# Designing a minibinder against SlyX

The target was SlyX, a protein from unclassified Gammaproteobacteria. Its binding site was a long helical surface, with hydrophobic patches separated by polar and charged side chains.

Target sequence: MDQVIVDLQERLAHQEAAIDEFTRQSLAQDERIAALIRRIDQLETQLRELSEQVGEAVEDAPPPHY

Starting binder: MSEIKKLLKKLKELLRKRKKTFEKLQEIQGKKIELEEDPDFDPDAIKEVTSDTREFNSTFFEIQNEIVETEKLLEELANQQ

The predicted pose of the binder on its target:
């Protein structure tokens, strides 16, 4: 009887440890994703600034519709 | 930029789904605490905790795979700039 309870508690502890590992993986992933998003924002700003320079030259000749 | 915006929207949705999976984790931990406080445990309650944990693992694995693939595509597109 007590061994059955101990065995079940051990199985639950192993499941909890697995959940904790998934949590740690998610935190690391979140940090990497935040860095990627910041990098994309920087690139988008640089592209917008470049497009505004090209767009100023192109605005005198509107692009064809697709 | 249109593809990048679509992938960012997909990534945000995946992160939302991952958050909901963590909310399910909190529910499972609550059930675990109830089992630890009950010296006359219920076998059906143990089976439910085990089944819920298995579902969480499966859902998390699927979400993680999609997040990794979406992140890879975004990085590849950003590197082409």
């Amino acid at each position: 009887m007590d061994q059955v309870i101990v065995d079940l508690q051990e199985r639950l502890a192993h499941q909890e440890a697995a959940i904790d590992e998934f949590t740690r993986q998610s935190l690391a992933q979140d940090e990497r994703i935040a860095a990627l998003i910041r990098r994309i924002d920087q690139l988008e700003t640089q592209l917008r600034e470049l497009s505004e320079q090209v767009g100023e030259a192109v605005e005198d000749a509107p692009p064809p519709h697709y | 930029m249109s593809e990048i915006k679509k992938l960012l929207k997909k990534l945000k949705e995946l992160l939302r789904k991952r958050k909901k999976t963590f909310e399910k984790l909190q529910e499972i931990q609550g059930k675990k605490i109830e089992l630890e406080e009950d010296p006359d445990f219920d076998p059906d309650a143990i089976k439910e905790v085990t089944s819920d944990t298995r579902e969480f693992n499966s859902t998390f694995f699927e979400i993680q795979n999609e997040i990794v693939e979406t992140e890879k595509l975004l990085e590849e597109l950003a590197n082409q700039q």

The 81-residue binder laid two helices along this surface. Its termini sat near target Ile40 and Leu43, and its connecting loop reached target Val4 and Ile5. All structures and binding outcomes here were computed, not measured.

## Trial 1: Ile33Lys/Ala78Val

Ile33Lys/Ala78Val gave a large predicted gain and became the parent, the design on which further swaps were made. Near the end of helix 2, Ala78 had only grazed the target, whereas the bulkier valine rested against target Arg39 and Ile40. Nearby, binder Lys5 gained a salt bridge to target Glu44. Binder position 33 made no lasting contact before or after, so valine was the likelier cause, though it was not tested alone.

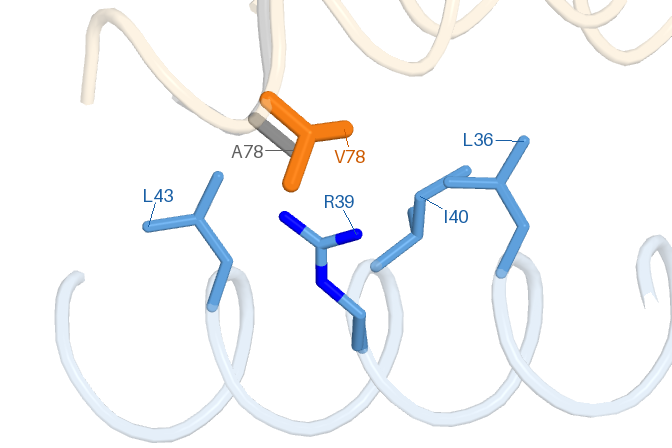
Ala78Val beside target Arg39, Ile40 and Leu43, with the old side chain gray, the new one orange and target residues blue. Only one of the repeated predictions is pictured each time, with dashes for its possible hydrogen bonds; the text goes by what most predictions agree on, which may be fewer bonds.

## Trial 2: Lys5Glu/Lys32Met

With Lys5Glu/Lys32Met, computed binding went down sharply, and the parent was kept. The variant could not be placed reliably on the target. These helix 1 lysines had paired with target Glu44 and Glu16, respectively. Both positive charges disappeared, and binder Glu5 would probably have repelled target Glu44.

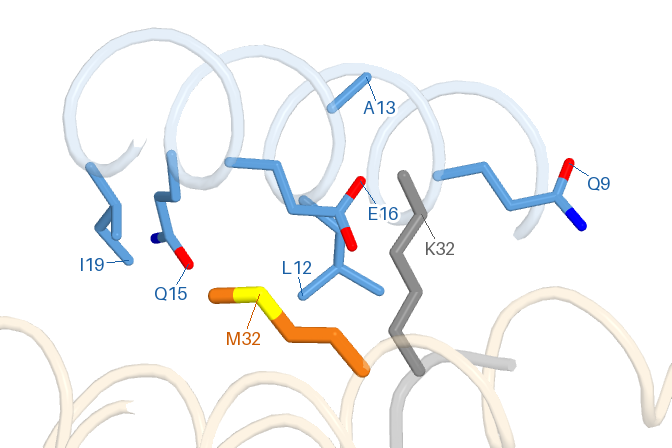
Lys32Met near target Leu12 and Glu16.

## Trial 3: Gln29His/Lys32Met/Val68Asn

Gln29His/Lys32Met/Val68Asn was predicted to strengthen binding and became the new parent. Binder His29 kept glutamine's contact with target Ile19 and added Gln15 and Glu16. Met32 traded lysine's salt bridge for broader packing against target Leu8, Arg11 and Leu12. On helix 2, the Asn68 amide hydrogen-bonded to target Gln29 and Arg32, as valine's side chain could not. No swap could be credited alone, but the tolerance of Met32 pointed to Lys5Glu as the main problem in trial 2.

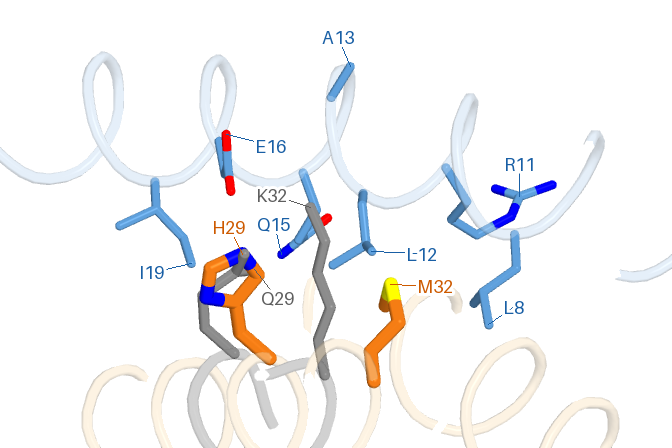
Gln29His and Lys32Met along target Leu8, Leu12, Glu16 and Ile19.

## Trial 4: Thr50Met/Asn79Asp

Thr50Met/Asn79Asp left computed binding about the same, so the parent stayed. On helix 2, the longer methionine reached beyond target Arg11 to Asp7 and Leu8. Binder Asp79 turned a hydrogen bond with target Arg39 into a salt bridge, perhaps worth little more in competition with water.

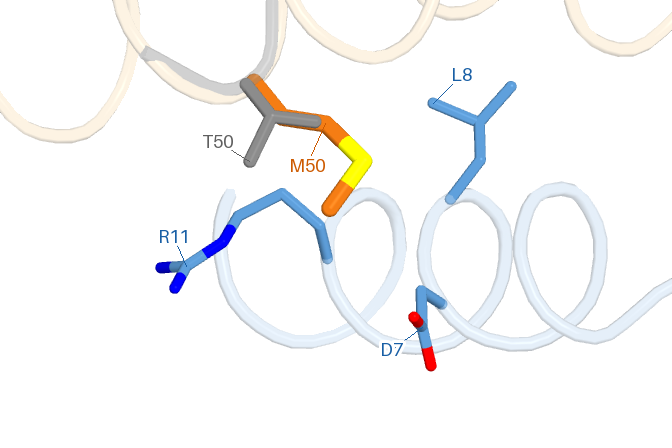
Thr50Met beside target Asp7, Leu8 and Arg11.

## Trial 5: Thr50Met/Phe60Leu

Thr50Met/Phe60Leu brought no clear predicted change and was not adopted. Methionine again spread over target Asp7, Leu8 and Arg11. Midway along helix 2, leucine preserved phenylalanine's contact with target Phe22, suggesting that an aromatic ring was not essential at binder position 60.

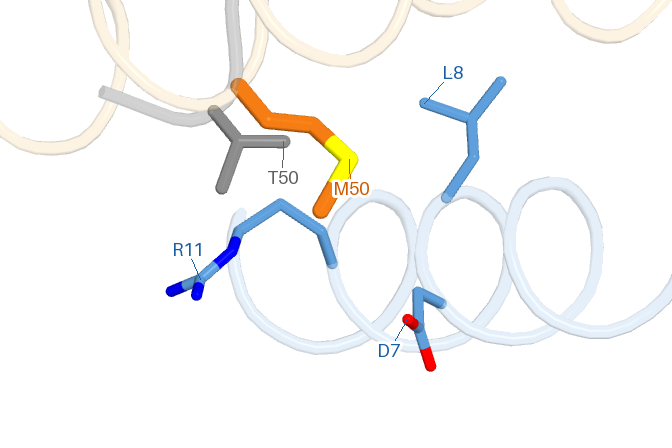
Thr50Met with target Asp7, Leu8 and Arg11 around it.

## Trial 6: Leu15Lys/Glu71Ala

Predicted binding held level with Leu15Lys/Glu71Ala, and the parent remained. On helix 1, Lys15 retained leucine's packing against target Ile33 and added a salt bridge to target Asp30. On helix 2, Ala71 lost the bridge to target Arg32, but binder Glu75 picked up that partner, possibly compensating.

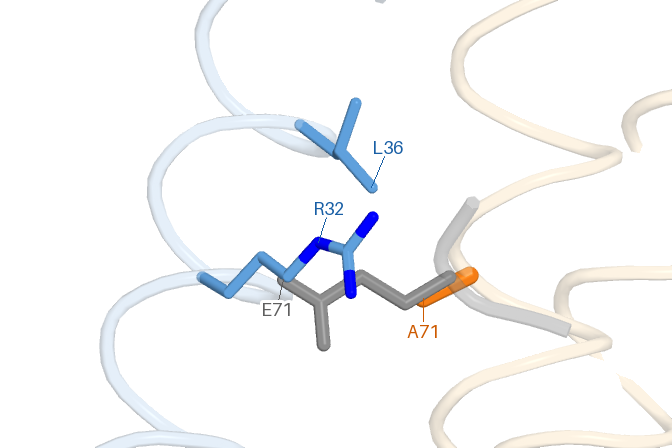
Glu71Ala beside target Arg32 and Leu36.

## Trial 7: Arg54Asp/Phe60Leu

Arg54Asp/Phe60Leu was predicted to bind much like the parent and was set aside. Binder Arg54, on helix 2, had sat near the like-charged target Arg11, and aspartate formed a salt bridge instead. Leu60 still met target Phe22, although binder Leu25 and Asn57 lost touch with that ring. The better charge match brought no net benefit.

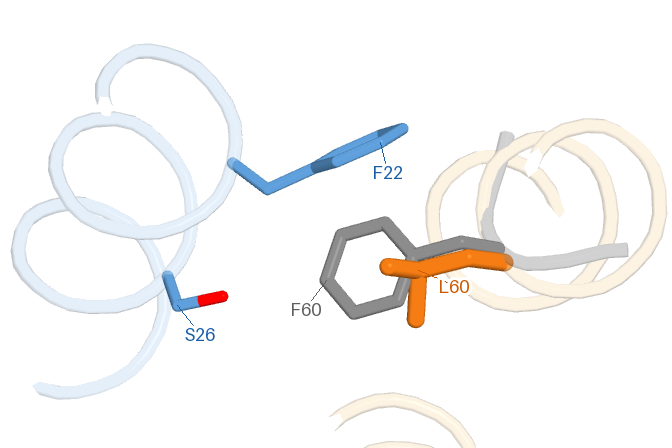
Phe60Leu near target Phe22 and Ser26.

## Trial 8: Glu36Val/Leu74Ile/Asn79Asp

Computed binding hardly moved with Glu36Val/Leu74Ile/Asn79Asp, and the parent stood. Late in helix 1, Val36 stayed against target Leu8 and Gln9 but lost the Gln9 hydrogen bond and the Leu12 contact. Binder Ile74 held target Leu36 but released Ile40, while binder Asp79 again paired with target Arg39. The lost contacts appeared dispensable in this combination.

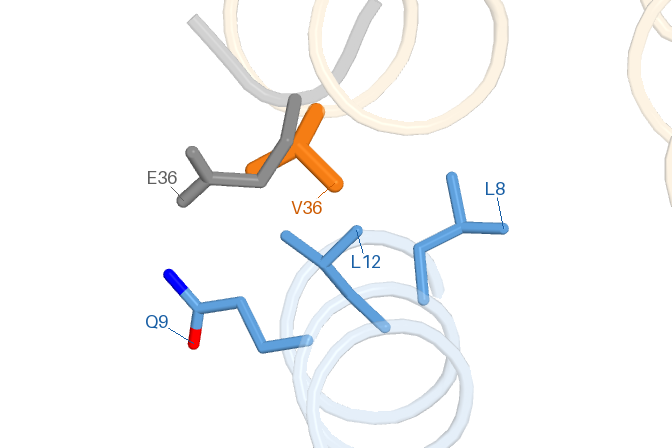
Glu36Val beside target Leu8, Gln9 and Leu12.

## Trial 9: Phe22Tyr/Leu74Phe

Phe22Tyr/Leu74Phe produced a large predicted loss and was dropped. On helix 1, binder Phe22 had nestled against target Ile19 and Phe22. Tyrosine hydrogen-bonded to target Thr23 but left the target's ring, as did binder Leu25 and Asn57. The larger Phe74 added target Ile37 to its contacts, while binder Leu8 shifted from target Ile40 to Ile37. Disturbed packing in either region could have been responsible.

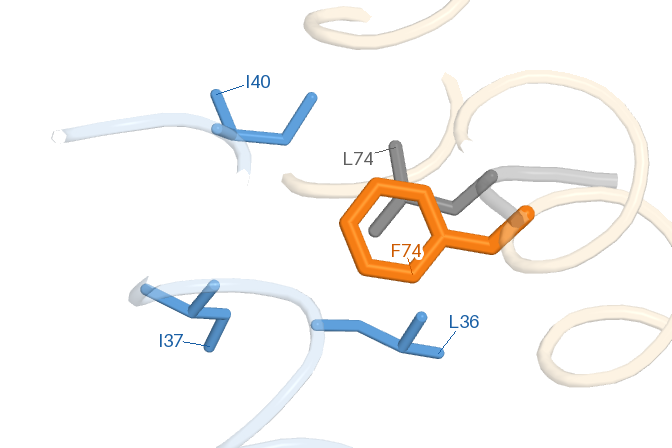
Leu74Phe against target Leu36, Ile37 and Ile40.

## Trial 10: Thr50Asp/Phe60Tyr

The modelled interface deteriorated with Thr50Asp/Phe60Tyr, so the parent was retained. Binder Asp50 replaced packing against target Arg11 with a salt bridge, and Tyr60 stayed on target Phe22. Between the swaps, however, binder Thr53 and Asn57 lost their hold on target Gln15, and Asn57 also left target Phe22. These losses may have outweighed the new charge pair.

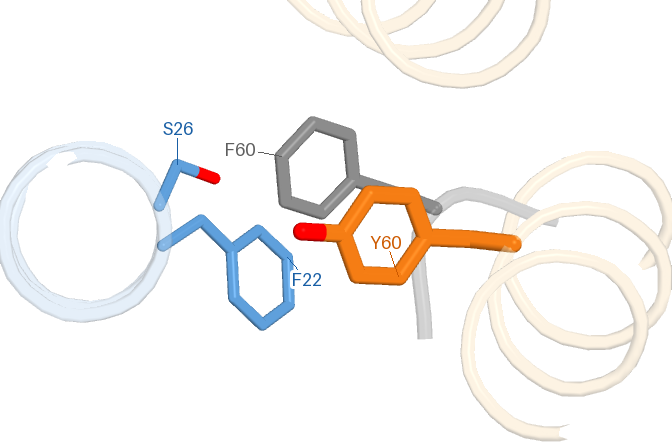
Phe60Tyr near target Phe22 and Ser26.

## Trial 11: Phe22Tyr/Leu25Phe/Leu35Tyr

Phe22Tyr/Leu25Phe/Leu35Tyr, all on helix 1, was predicted to weaken binding and was discarded. Tyr22 again bonded to target Thr23, this time giving up Ile19. Phe25 met target Gln15 and Ile19 instead of Phe22, and binder Tyr35 found no stable partner. As in trial 9, the hydroxyl at binder position 22 may have gained its bond at the expense of hydrophobic fit.

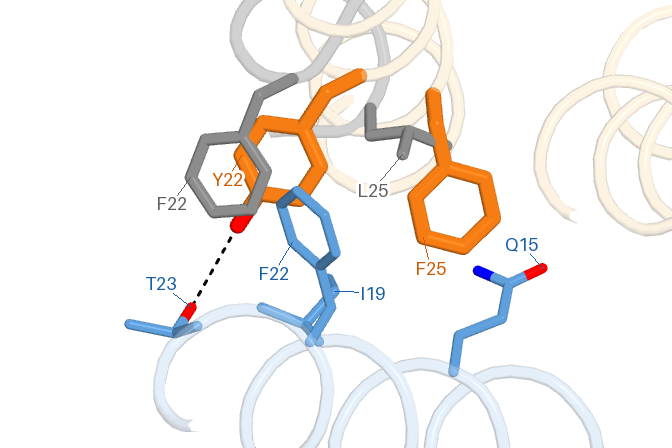
Phe22Tyr and Leu25Phe facing target Gln15, Ile19, Phe22 and Thr23.

## Trial 12: Ile4Leu/Glu71Val

Neither a predicted gain nor a loss followed Ile4Leu/Glu71Val, leaving the parent in place. Binder Leu4 only brushed target Ile40, where isoleucine had packed, and binder Lys5 lost its bridge to target Glu44. Val71 lay against target Arg32 and Ile33, while binder Glu75 again took over the Arg32 salt bridge. The Lys5 bridge thus seemed dispensable here, favoring repulsion as the explanation for trial 2.

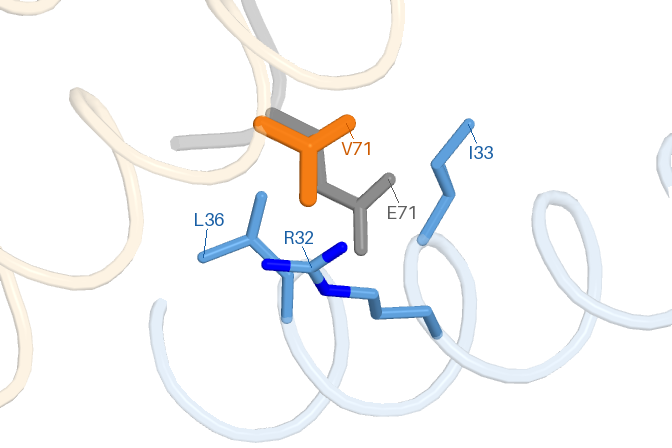
Glu71Val beside target Arg32, Ile33 and Leu36.

## Trial 13: Arg54Asp/Glu75Tyr

Arg54Asp/Glu75Tyr left predicted binding essentially unchanged and was not carried forward. Asp54 again paired with target Arg11. Late in helix 2, Tyr75 exchanged a salt bridge with target Arg39 for packing against target Leu36. The two effects may have been small, or may have cancelled.

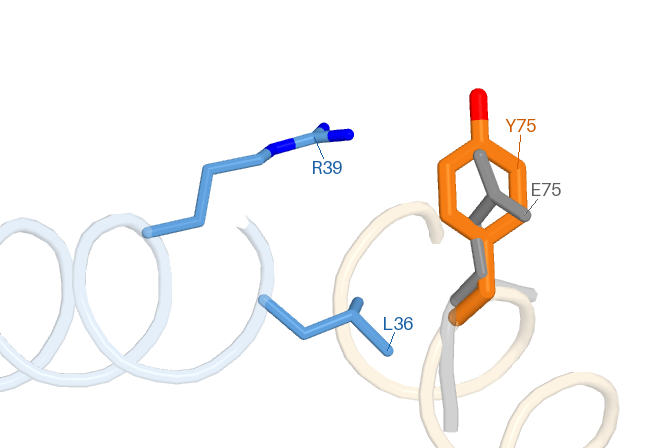
Glu75Tyr near target Leu36 and Arg39.

## Trial 14: Arg18Phe/Leu74Glu/Glu75Ile

Computed binding fell steeply with Arg18Phe/Leu74Glu/Glu75Ile, and the parent stayed. No dependable bound arrangement emerged, so only the old contacts offered clues. On helix 1, Arg18 had hydrogen-bonded to target Gln29 and the Ser26 backbone and paired with Asp30, none of which a phenyl ring could do. Binder Glu74 put a charge where leucine had covered target Leu36 and Ile40, and binder Ile75 could not form a salt bridge with target Arg39. Any of these could have contributed.

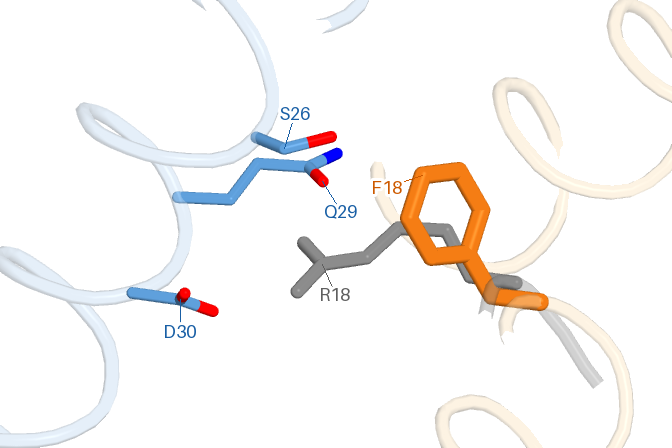
Arg18Phe near target Ser26, Gln29 and Asp30, with the variant overlaid on the parent's pose.

## Trial 15: Arg18Gln/Ile46Val/Phe60Tyr

Arg18Gln/Ile46Val/Phe60Tyr was predicted to weaken binding greatly and was rejected. The shorter, neutral Gln18 lost arginine's polar network and merely skimmed target Gln29 and Ile33. Binder Val46 still met target Leu8, and binder Tyr60 added a hydrogen bond to target Ser26, but binder Gln64 lost bonds near the site's middle. Losing Arg18 was a plausible main cause, although Tyr60 had also accompanied a predicted loss before.

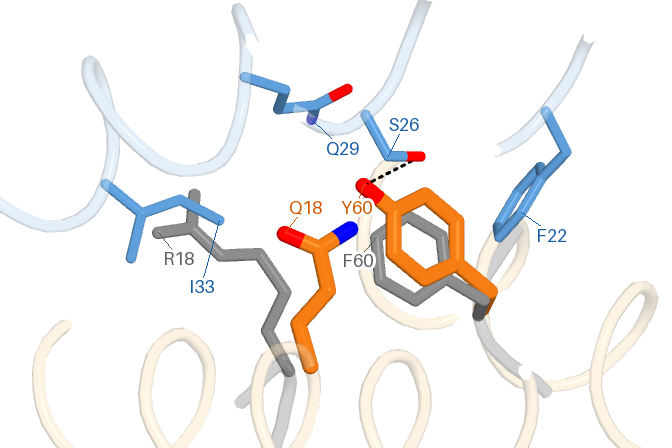
Arg18Gln and Phe60Tyr near target Phe22, Ser26, Gln29 and Ile33, with the parent overlaid on the new pose.

## Trial 16: Phe22Leu/Leu25His/Gln26Trp

With Phe22Leu/Leu25His/Gln26Trp, the modelled interface deteriorated severely, and the parent was kept. The smaller Leu22 scarcely reached target Ile19 and Phe22. Binder His25 left target Phe22 for Gln15, Glu16 and Ile19, while binder Trp26 made no persistent contact. Weakened hydrophobic packing at the site's center probably explained the result.

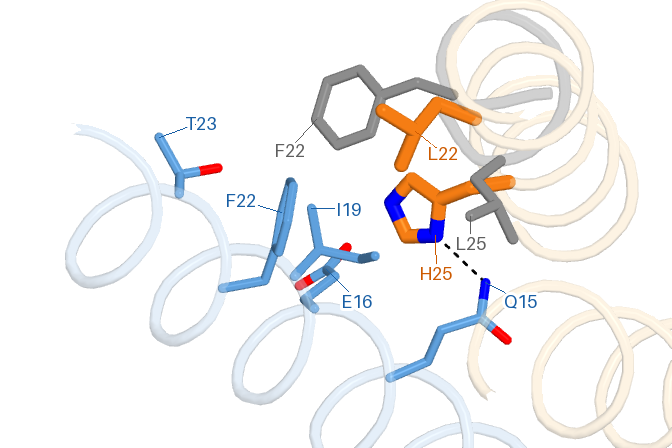
Leu25His and Phe22Leu facing target Gln15, Glu16, Ile19 and Phe22.

## The best design

The trial 3 design was best overall, a large predicted gain over the start. It carried Gln29His/Lys32Met/Ile33Lys/Val68Asn/Ala78Val.

Final binder: MSEIKKLLKKLKELLRKRKKTFEKLQEIHGKMKELEEDPDFDPDAIKEVTSDTREFNSTFFEIQNEINETEKLLEELVNQQ

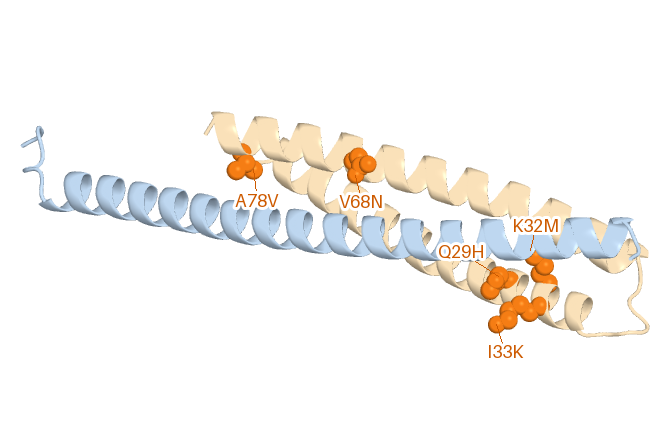
The final complex, with the target pale blue, the binder pale orange and side chains changed from the start as orange spheres.

## What SlyX wanted from a binder

The predictions favored hydrophobic cover along the site, with polar partners between the patches. Because swaps always came in groups, each position's role remained an inference. At the center, the favored binder set Phe22, Leu25 and either phenylalanine or leucine at position 60 around target Ile19 and Phe22. Beside them, binder Arg18 supplied a long, positive hydrogen-bond donor for target Ser26, Gln29 and Asp30. Toward the binder's termini, Val78 and leucine or isoleucine at position 74 suited the patch around target Leu36 and Ile40. Binder His29 and Met32, with their broader packing, and the hydrogen-bonding Asn68 were favored as a set.

Binder position 71 tolerated small nonpolar side chains, and new salt bridges to target Arg11 or Arg39 brought no evident advantage. The predictions argued against designs that replaced binder Arg18 or Phe22, placed an acid opposite target Glu44, or put tyrosine at binder position 60 or a ring or acid at position 74. New hydrogen bonds did not rescue designs whose central packing had been disturbed.